Interviewer: The target is glutamate 5-kinase, possibly a single domain of it: MGMREELQAELSEAFDDPDGLADTVKPVAGSRTVKGGYDPEIGGTVPASTFHYAGRGVFGSYLAKEIDGSRIQTEDVKLLVLQNELLEGQAGAVTDVPAAPKIGDQVSGYRVLNVSEDPARATWTLQLRK

The starting nanobody, numbered sequentially like the target, is: QVKLEESGGGLVQAGGSLRLSCAASERLSDDNAMAWFRQAPGAEREFVAVIWVGVDIAYYADSVKGRFTISRDNAKVTVYLQMNNLKREDTAVYFCAVSRRVRLHYSESNMDYWGQGTQVTVSS

A model of the two together, with the target as the first chain:
């Protein structure tokens, strides 16, 4: 088992552990609207569509020293999710396919302003704003 | 402390439909998951479907995908299981259950509250 899989297993266990993070873990739902319009490749109009994903994660706040009043603001929320637990879905149902969040997505009622990952590529950290 | 009461079970011919309901004694939290399990005679209780109450996201056992739909009401006190194209192998006692945790996988051992069950019988 490599470092990524080991870290993901340890964090997943912590997400389930009442003495760990279980009390703080929340459901997460994300979406991305793909605007419709004219597509020159097919020579016609395509409808707008919505890409959905879901998982679980831990919401937190930024430290006072991290807040600069421009890029990171007081009301910003930090969301930690495991990359292997964020899955593509249709409305009301998920699949086995991992999903990557992107800037501009809507997540749990917030807009995604930034997406980063840890060095082992085990987690996503999202900067969220209402 | 949450009490769960299932209803809607009965006798139905193969290919038919039933809708099960599970009423909770209090409004469910956004952090809760509500699930349906079933137990055929002589078998272990098996997972059927779950909905994450706060985000209205569901997933299903492979044996019921495309035929069953779990949903909840806006008041978060009732969860439904719409069962279409029923087969003889769907015959079982159906239990609703609630977990106070958000998990990737739900089993009999990690649910916190259980209903009494409602019988579904599918005849040929």
């Amino acid at each position: 088992m490599g470092m990524r899989e080991e870290l993901q297993a340890e964090l997943s266990e912590a997400f389930d552990d009442p003495d760990g993070l279980a009390d703080t873990v929340k459901p997460v739902a994300g979406s991305r609207t793909v605007k419709g319009g004219y597509d020159p490749e097919i020579g016609g109009t395509v409808p707008a569509s919505t890409f959905h994903y879901a998982g679980r994660g831990v919401f937190g706040s930024y430290l006072a020293k991290e807040i600069d009043g421009s890029r990171i603001q007081t009301e910003d929320v930090k969301l930690l999710v495991l990359q292997n637990e964020l899955l593509e879905g249709q409305a009301g149902a998920v699949t086995d396919v991992p999903a990557a969040p992107k800037i501009g997505d809507q997540v749990s009622g917030y807009r995604v302003l930034n997406v980063s990952e840890d060095p082992a590529r085990a987690t996503w950290t999202l900067q969220l704003r209402k | 402390q949450v009490k769960l009461e299932e209803s809607g079970g009965g006798l139905v011919q193969a290919g038919g439909s039933l809708r099960l309901s599970c009423a909770a004694s209090e409004r469910l939290s956004d952090d809760n998951a509500m699930a349906w399990f079933r137990q055929a005679p002589g078998a272990e209780r098996e997972f059927v479907a779950v909905i994450w109450v706060g985000v209205d996201i569901a997933y299903y056992a492979d044996s019921v995908k495309g035929r069953f739909t779990i949903s909840r009401d806006n008041a978060k006190v009732t969860v439904y299981l719409q069962m279409n194209n029923l087969k003889r192998e769907d015959t079982a006692v159906y239990f609703c259950a609630v977990s106070r945790r958000v998990r990737l996988h739900y089993s009999e051992s990690n649910m916190d509250y259980w209903g009494q069950g409602t019988q579904v019988t599918v005849s040929s």

Designer: All the structures here are computed models, so every binding outcome is a prediction rather than a measurement.

Interviewer: What happens with the binder edits Val55 to Tyr and Arg103 to Glu?

Designer: Val55 in CDR2 rests against target Pro27 and Ala29, while Arg103 in CDR3 forms a salt bridge with target Asp16. Computed binding goes down sharply, and no reliable pose emerges. Tyrosine may be too bulky, and glutamate may repel Asp16. The starting design remains the template, the best so far.

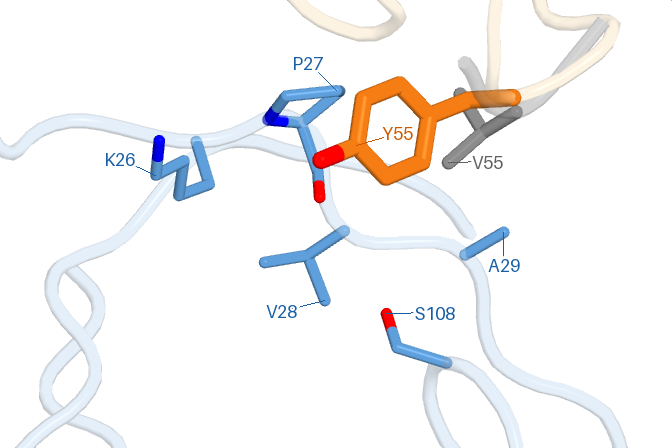
Val55 to Tyr is overlaid on the template's pose, old side chain gray and new orange, with target Lys26, Pro27, Val28 and Ala29 in blue. Each close-up shows one of several predicted models, with close polar atoms joined by dashes; the text goes by what most predictions agree on, which may be fewer bonds.

Interviewer: What about Tyr59 to Phe in CDR2?

Designer: Tyr59 lies against target Val94. Predicted binding is about the same, so the template stays. Phe59 has no consistent contact and binder Ala58 loses its backbone hydrogen bond to target Gly92, but new contacts, including binder Ile57 with target Val94, may compensate.

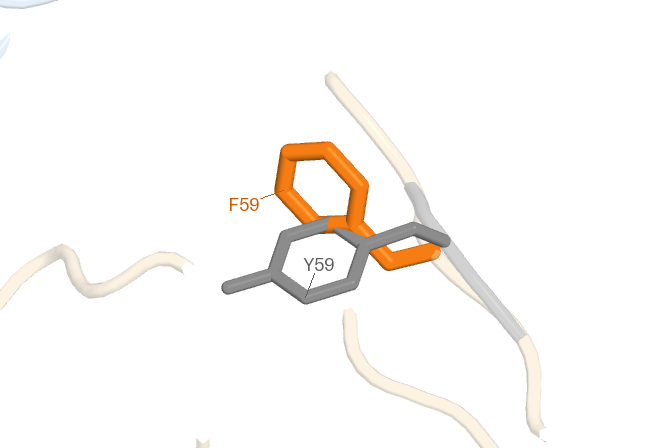
Tyr59 to Phe is shown with the old binder overlaid on the new pose and no target residue close enough to draw.

Interviewer: And Asp56 to Asn, in the same loop?

Designer: Asp56 only grazes target Gly92. Computed binding hardly changes, and the edit is not kept. Asn56 meets target Ala91, while gains and losses elsewhere seem to cancel.

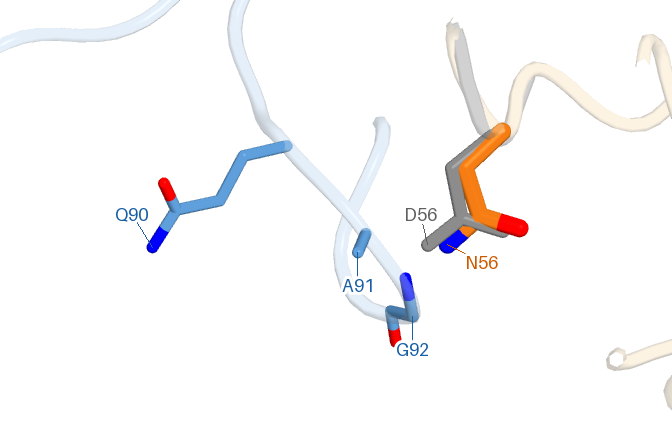
Asp56 to Asn appears near target Gln90, Ala91 and Gly92, with the old binder overlaid on the new pose.

Interviewer: How do Asp31 to Pro and Arg103 to Ser fare?

Designer: Asp31 in CDR1 forms a salt bridge with target Lys26, as Arg103 does with target Asp16. This variant is a far poorer predicted binder. Pro31 just brushes target Val25, and Ser103 hydrogen-bonds to Asp16. Losing both charge pairs is the likely cost.

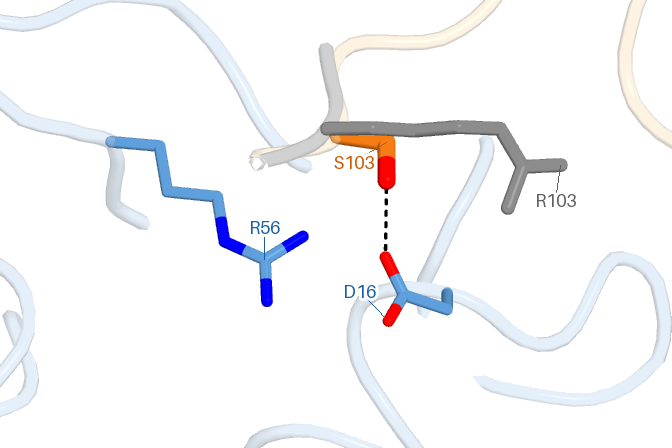
Arg103 to Ser is shown with target Asp16 and Arg56.

Interviewer: What about Asp31 to Glu with Arg103 to Lys?

Designer: These replace the same partners of target Lys26 and Asp16, keeping their charges. The pair is expected to hurt badly. Lys103 still bridges to Asp16, but the pose shifts and Glu31 sits near the negative target Asp23. Side-chain geometry apparently matters as well as charge.

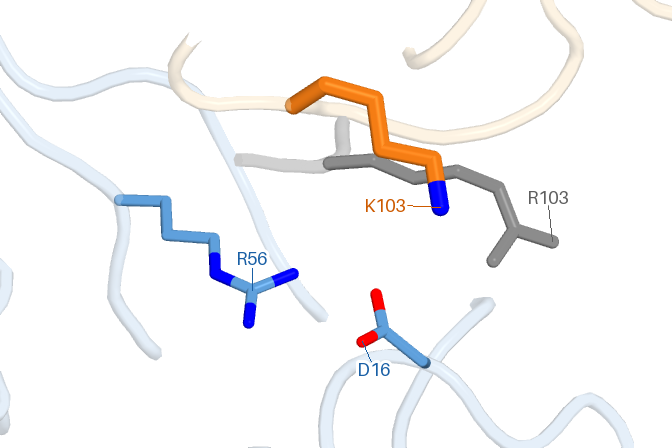
Arg103 to Lys is shown with target Asp16 and Arg56.

Interviewer: And Val102 to Lys with Arg103 to His?

Designer: Beside Arg103's salt bridge, Val102 nestles among target Val25, Lys26, Pro27 and Arg56, its backbone hydrogen-bonding to Arg56. The variant is much less likely to bind, by the model, and has no dependable pose. Lysine may be repelled by those positive neighbours, and mostly neutral histidine may pair poorly with target Asp16.

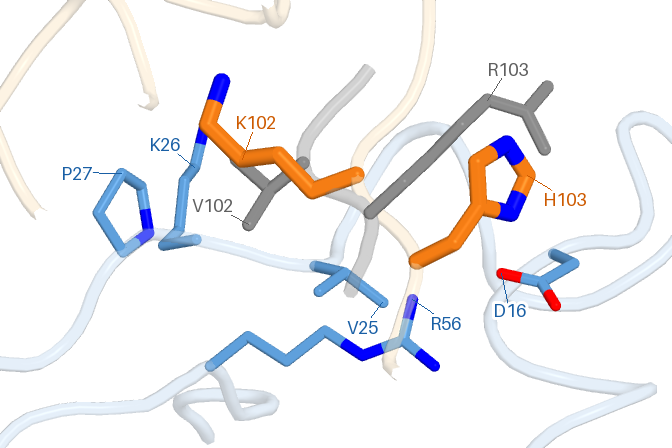
Val102 to Lys and Arg103 to His appear with target Asp16, Val25, Lys26, Pro27 and Arg56.

Interviewer: What does Leu104 to Met do in CDR3?

Designer: Leu104 lies against target Arg56 and Glu85. Computed binding goes up, and this becomes the template. Met104 keeps both partners, while binder Val102 loses touch with target Lys26. The contacts don't explain the gain, though a flexible, unbranched chain may fit better.

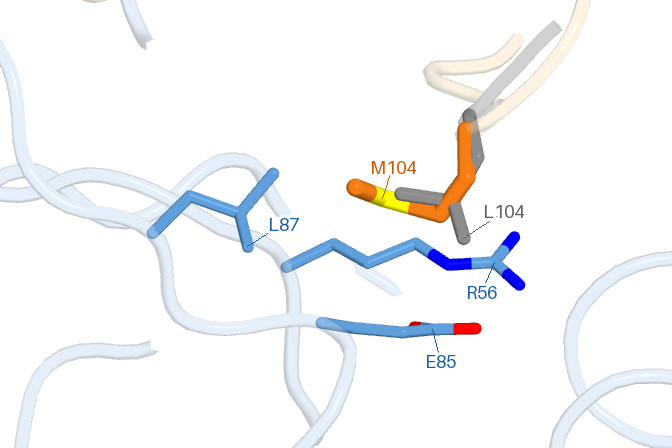
Leu104 to Met is shown with target Arg56, Glu85 and Leu87.

Interviewer: How about Trp52 to Ser with Met104 to Pro?

Designer: Trp52 in CDR2 covers target Pro27, Gly55 and Arg56, and Met104 meets target Arg56 and Glu85. Computed binding falls steeply. Pro104 keeps those partners, but Ser52 only skims Pro27. The pose shifts, breaking binder Ala58's backbone bonds and binder Arg101's salt bridge to target Asp23. Losing the large ring, constraining CDR3, or both could be responsible.

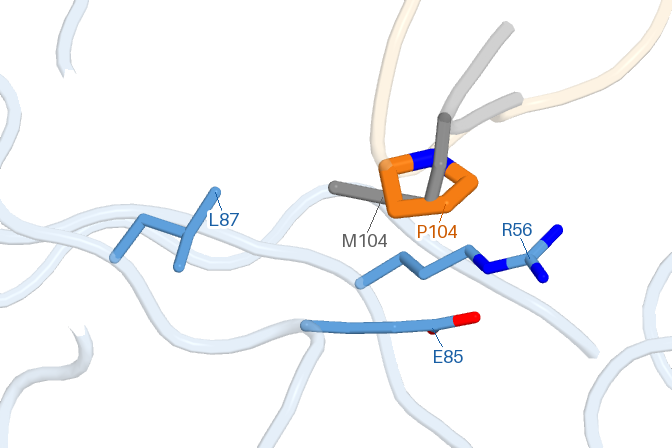
Met104 to Pro is shown with target Arg56, Glu85 and Leu87.

Interviewer: What comes of Asp30 to Gly and His105 to Phe?

Designer: Asp30 in CDR1 grazes target Pro27, and His105 in CDR3 has no lasting contact. This is a better predicted binder, so both edits join the template. Neither new residue touches the target more than before, though binder Trp52 gains target Ala54 and binder Ile57 gains target Gly92. The effect may be indirect, and neither edit can be credited alone.

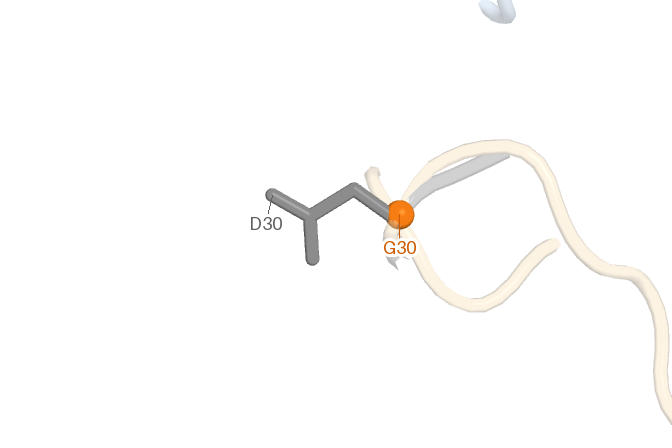
Asp30 to Gly is shown with no target residue close enough to draw.

Interviewer: And Asp31 to Asn by itself?

Designer: Asp31 still pairs with target Lys26. The edit is expected to hurt. Asn31 only brushes target Val25, Lys26 and Pro27. Since its size is similar, the missing charge is the likely cause.

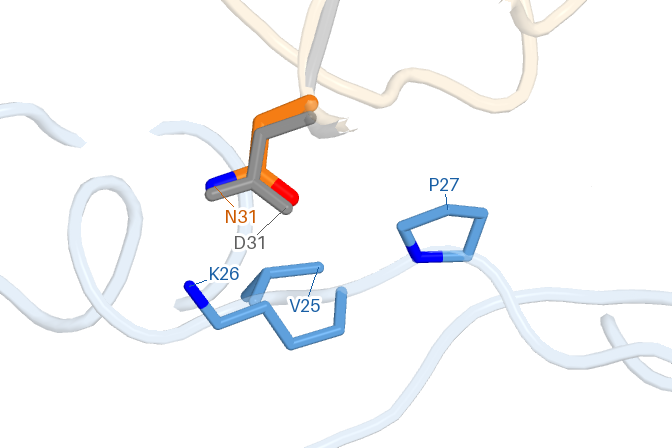
Asp31 to Asn is shown with target Val25, Lys26 and Pro27.

Interviewer: What about Gly30 to Lys with Met104 to Pro?

Designer: Gly30 scarcely reaches target Pro27, while Met104 rests on target Arg56 and Glu85. Computed binding drops a long way, with no trustworthy pose to explain it. Both variants carrying Pro104 fare badly, which suggests loop strain, but neither isolates it.

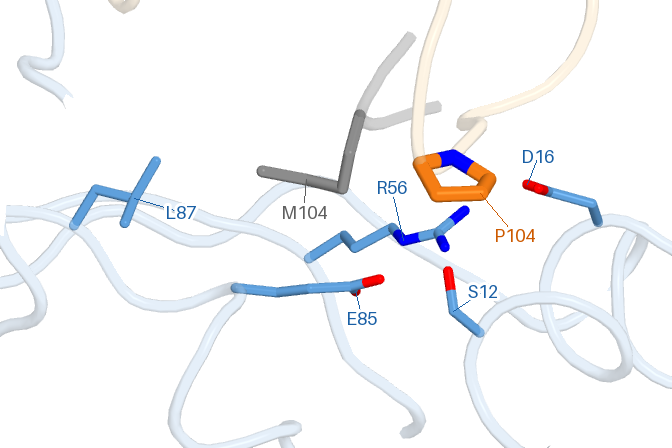
Met104 to Pro is overlaid on the template's pose near target Asp16, Arg56, Glu85 and Leu87.

Interviewer: How does Ile57 to Trp fare in CDR2?

Designer: Ile57 touches target Ala54, Gly92 and Ala93. The edit is expected to help, and the template takes it. Trp57 keeps those contacts and adds target His52, Gln90, Gly89 and Val94. Its broad ring probably covers surface that isoleucine cannot reach.

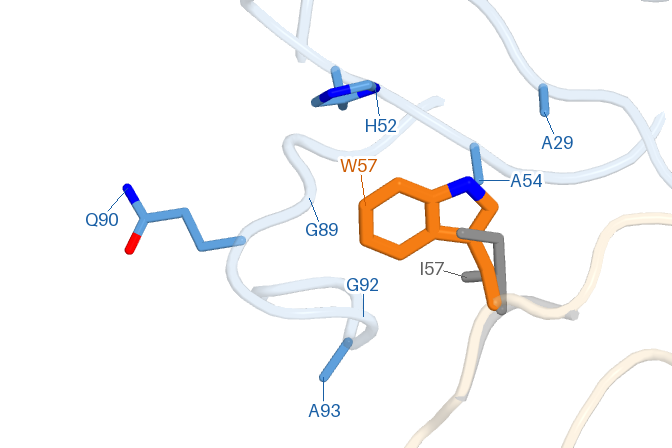
Ile57 to Trp appears with target His52, Ala54, Gly89, Gln90, Gly92 and Ala93.

Interviewer: And Asp31 to Asn with Val102 to Asn?

Designer: Asp31 pairs with target Lys26, and Val102 sits against target Lys26, Pro27 and Arg56. By the model, binding is far less likely, and no convincing pose appears. Asn31 is already unfavorable alone, and a polar amide in valine's snug site probably adds to the cost.

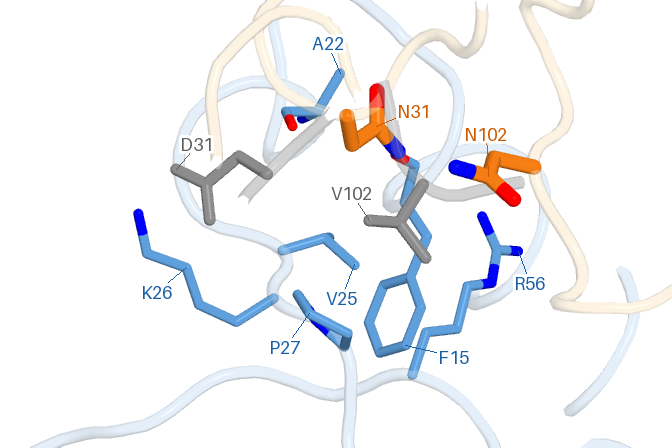
Val102 to Asn and Asp31 to Asn appear with target Val25, Lys26, Pro27 and Arg56.

Interviewer: What about Val55 to Ala with Ala58 to Met?

Designer: Val55 lies along target Pro27, Val28 and Ala29, while Ala58, also in CDR2, bonds backbone to backbone with target Gly92 and Val94. The result is a much poorer predicted binder. Ala55 hardly reaches Pro27, and Met58 leans on Gly92, keeping only that bond. Both binder Trp52 and Trp57 lose contacts, suggesting the whole loop sits less well.

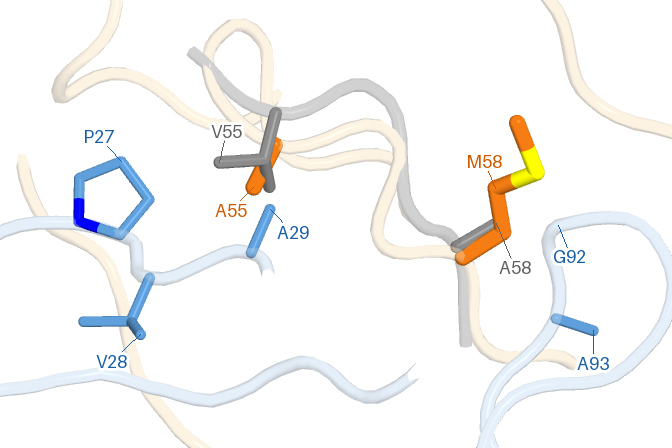
Ala58 to Met and Val55 to Ala appear with target Pro27, Val28, Ala29, Gly92 and Ala93.

Interviewer: And Trp52 to Leu with Tyr59 to Ile?

Designer: Trp52 covers target Ala54 and Gly55, and Tyr59 meets target Val94. Computed binding goes down heavily, leaving the pose uncertain. Branched side chains may be poor substitutes for these flat rings, though the two effects can't be separated.

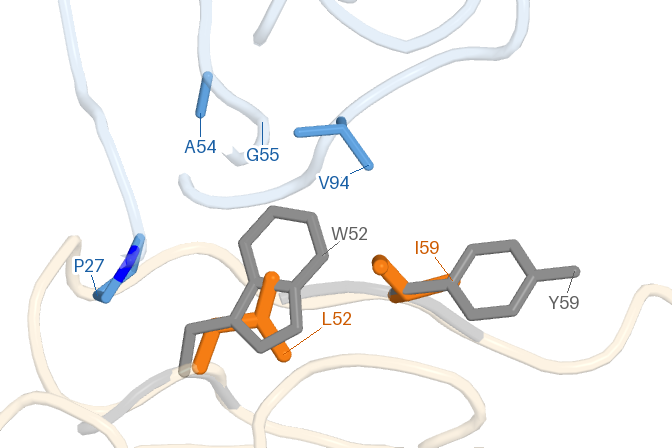
Trp52 to Leu and Tyr59 to Ile are overlaid on the template's pose near target Pro27, Ala54, Gly55 and Val94.

Interviewer: Which design is best overall?

Designer: The one carrying Asp30 to Gly, Ile57 to Trp, Leu104 to Met and His105 to Phe. It is a far better predicted binder than the start, with a confidently modelled interface: QVKLEESGGGLVQAGGSLRLSCAASERLSGDNAMAWFRQAPGAEREFVAVIWVGVDWAYYADSVKGRFTISRDNAKVTVYLQMNNLKREDTAVYFCAVSRRVRMFYSESNMDYWGQGTQVTVSS

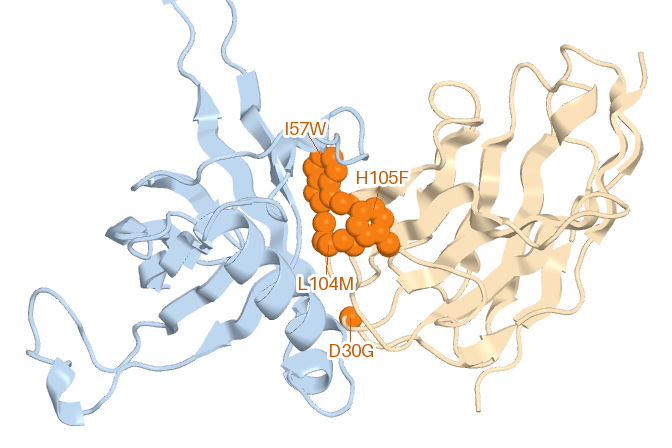
The final complex shows the target in pale blue and the binder in pale orange, with side chains changed from the start as orange spheres.

Interviewer: So what does this target want from a binder?

Designer: The predictions favor nonpolar contact supported by matched charges. Binder Asp31 pairs with target Lys26, and binder Arg101 and Arg103 with target Asp23 and Asp16, though of these only Asp31 is edited alone.

In CDR2, they favor large aromatics at 52 and 57, valine at 55 and alanine at 58, whose backbone bonds to target Gly92 and Val94. Binder position 59 accepts tyrosine or phenylalanine. In CDR3, they favor compact, nonpolar Val102 and flexible Met104, which ends up against target Arg56, Glu85 and Leu87. Binder Gly30 and Phe105 are favored as a pair.

On the binder, avoid neutralizing Asp31. With less certainty, because the evidence comes from paired edits, avoid replacing Trp52 or Arg103, resizing Val55, enlarging Ala58, making 102 polar or charged, and putting proline at 104.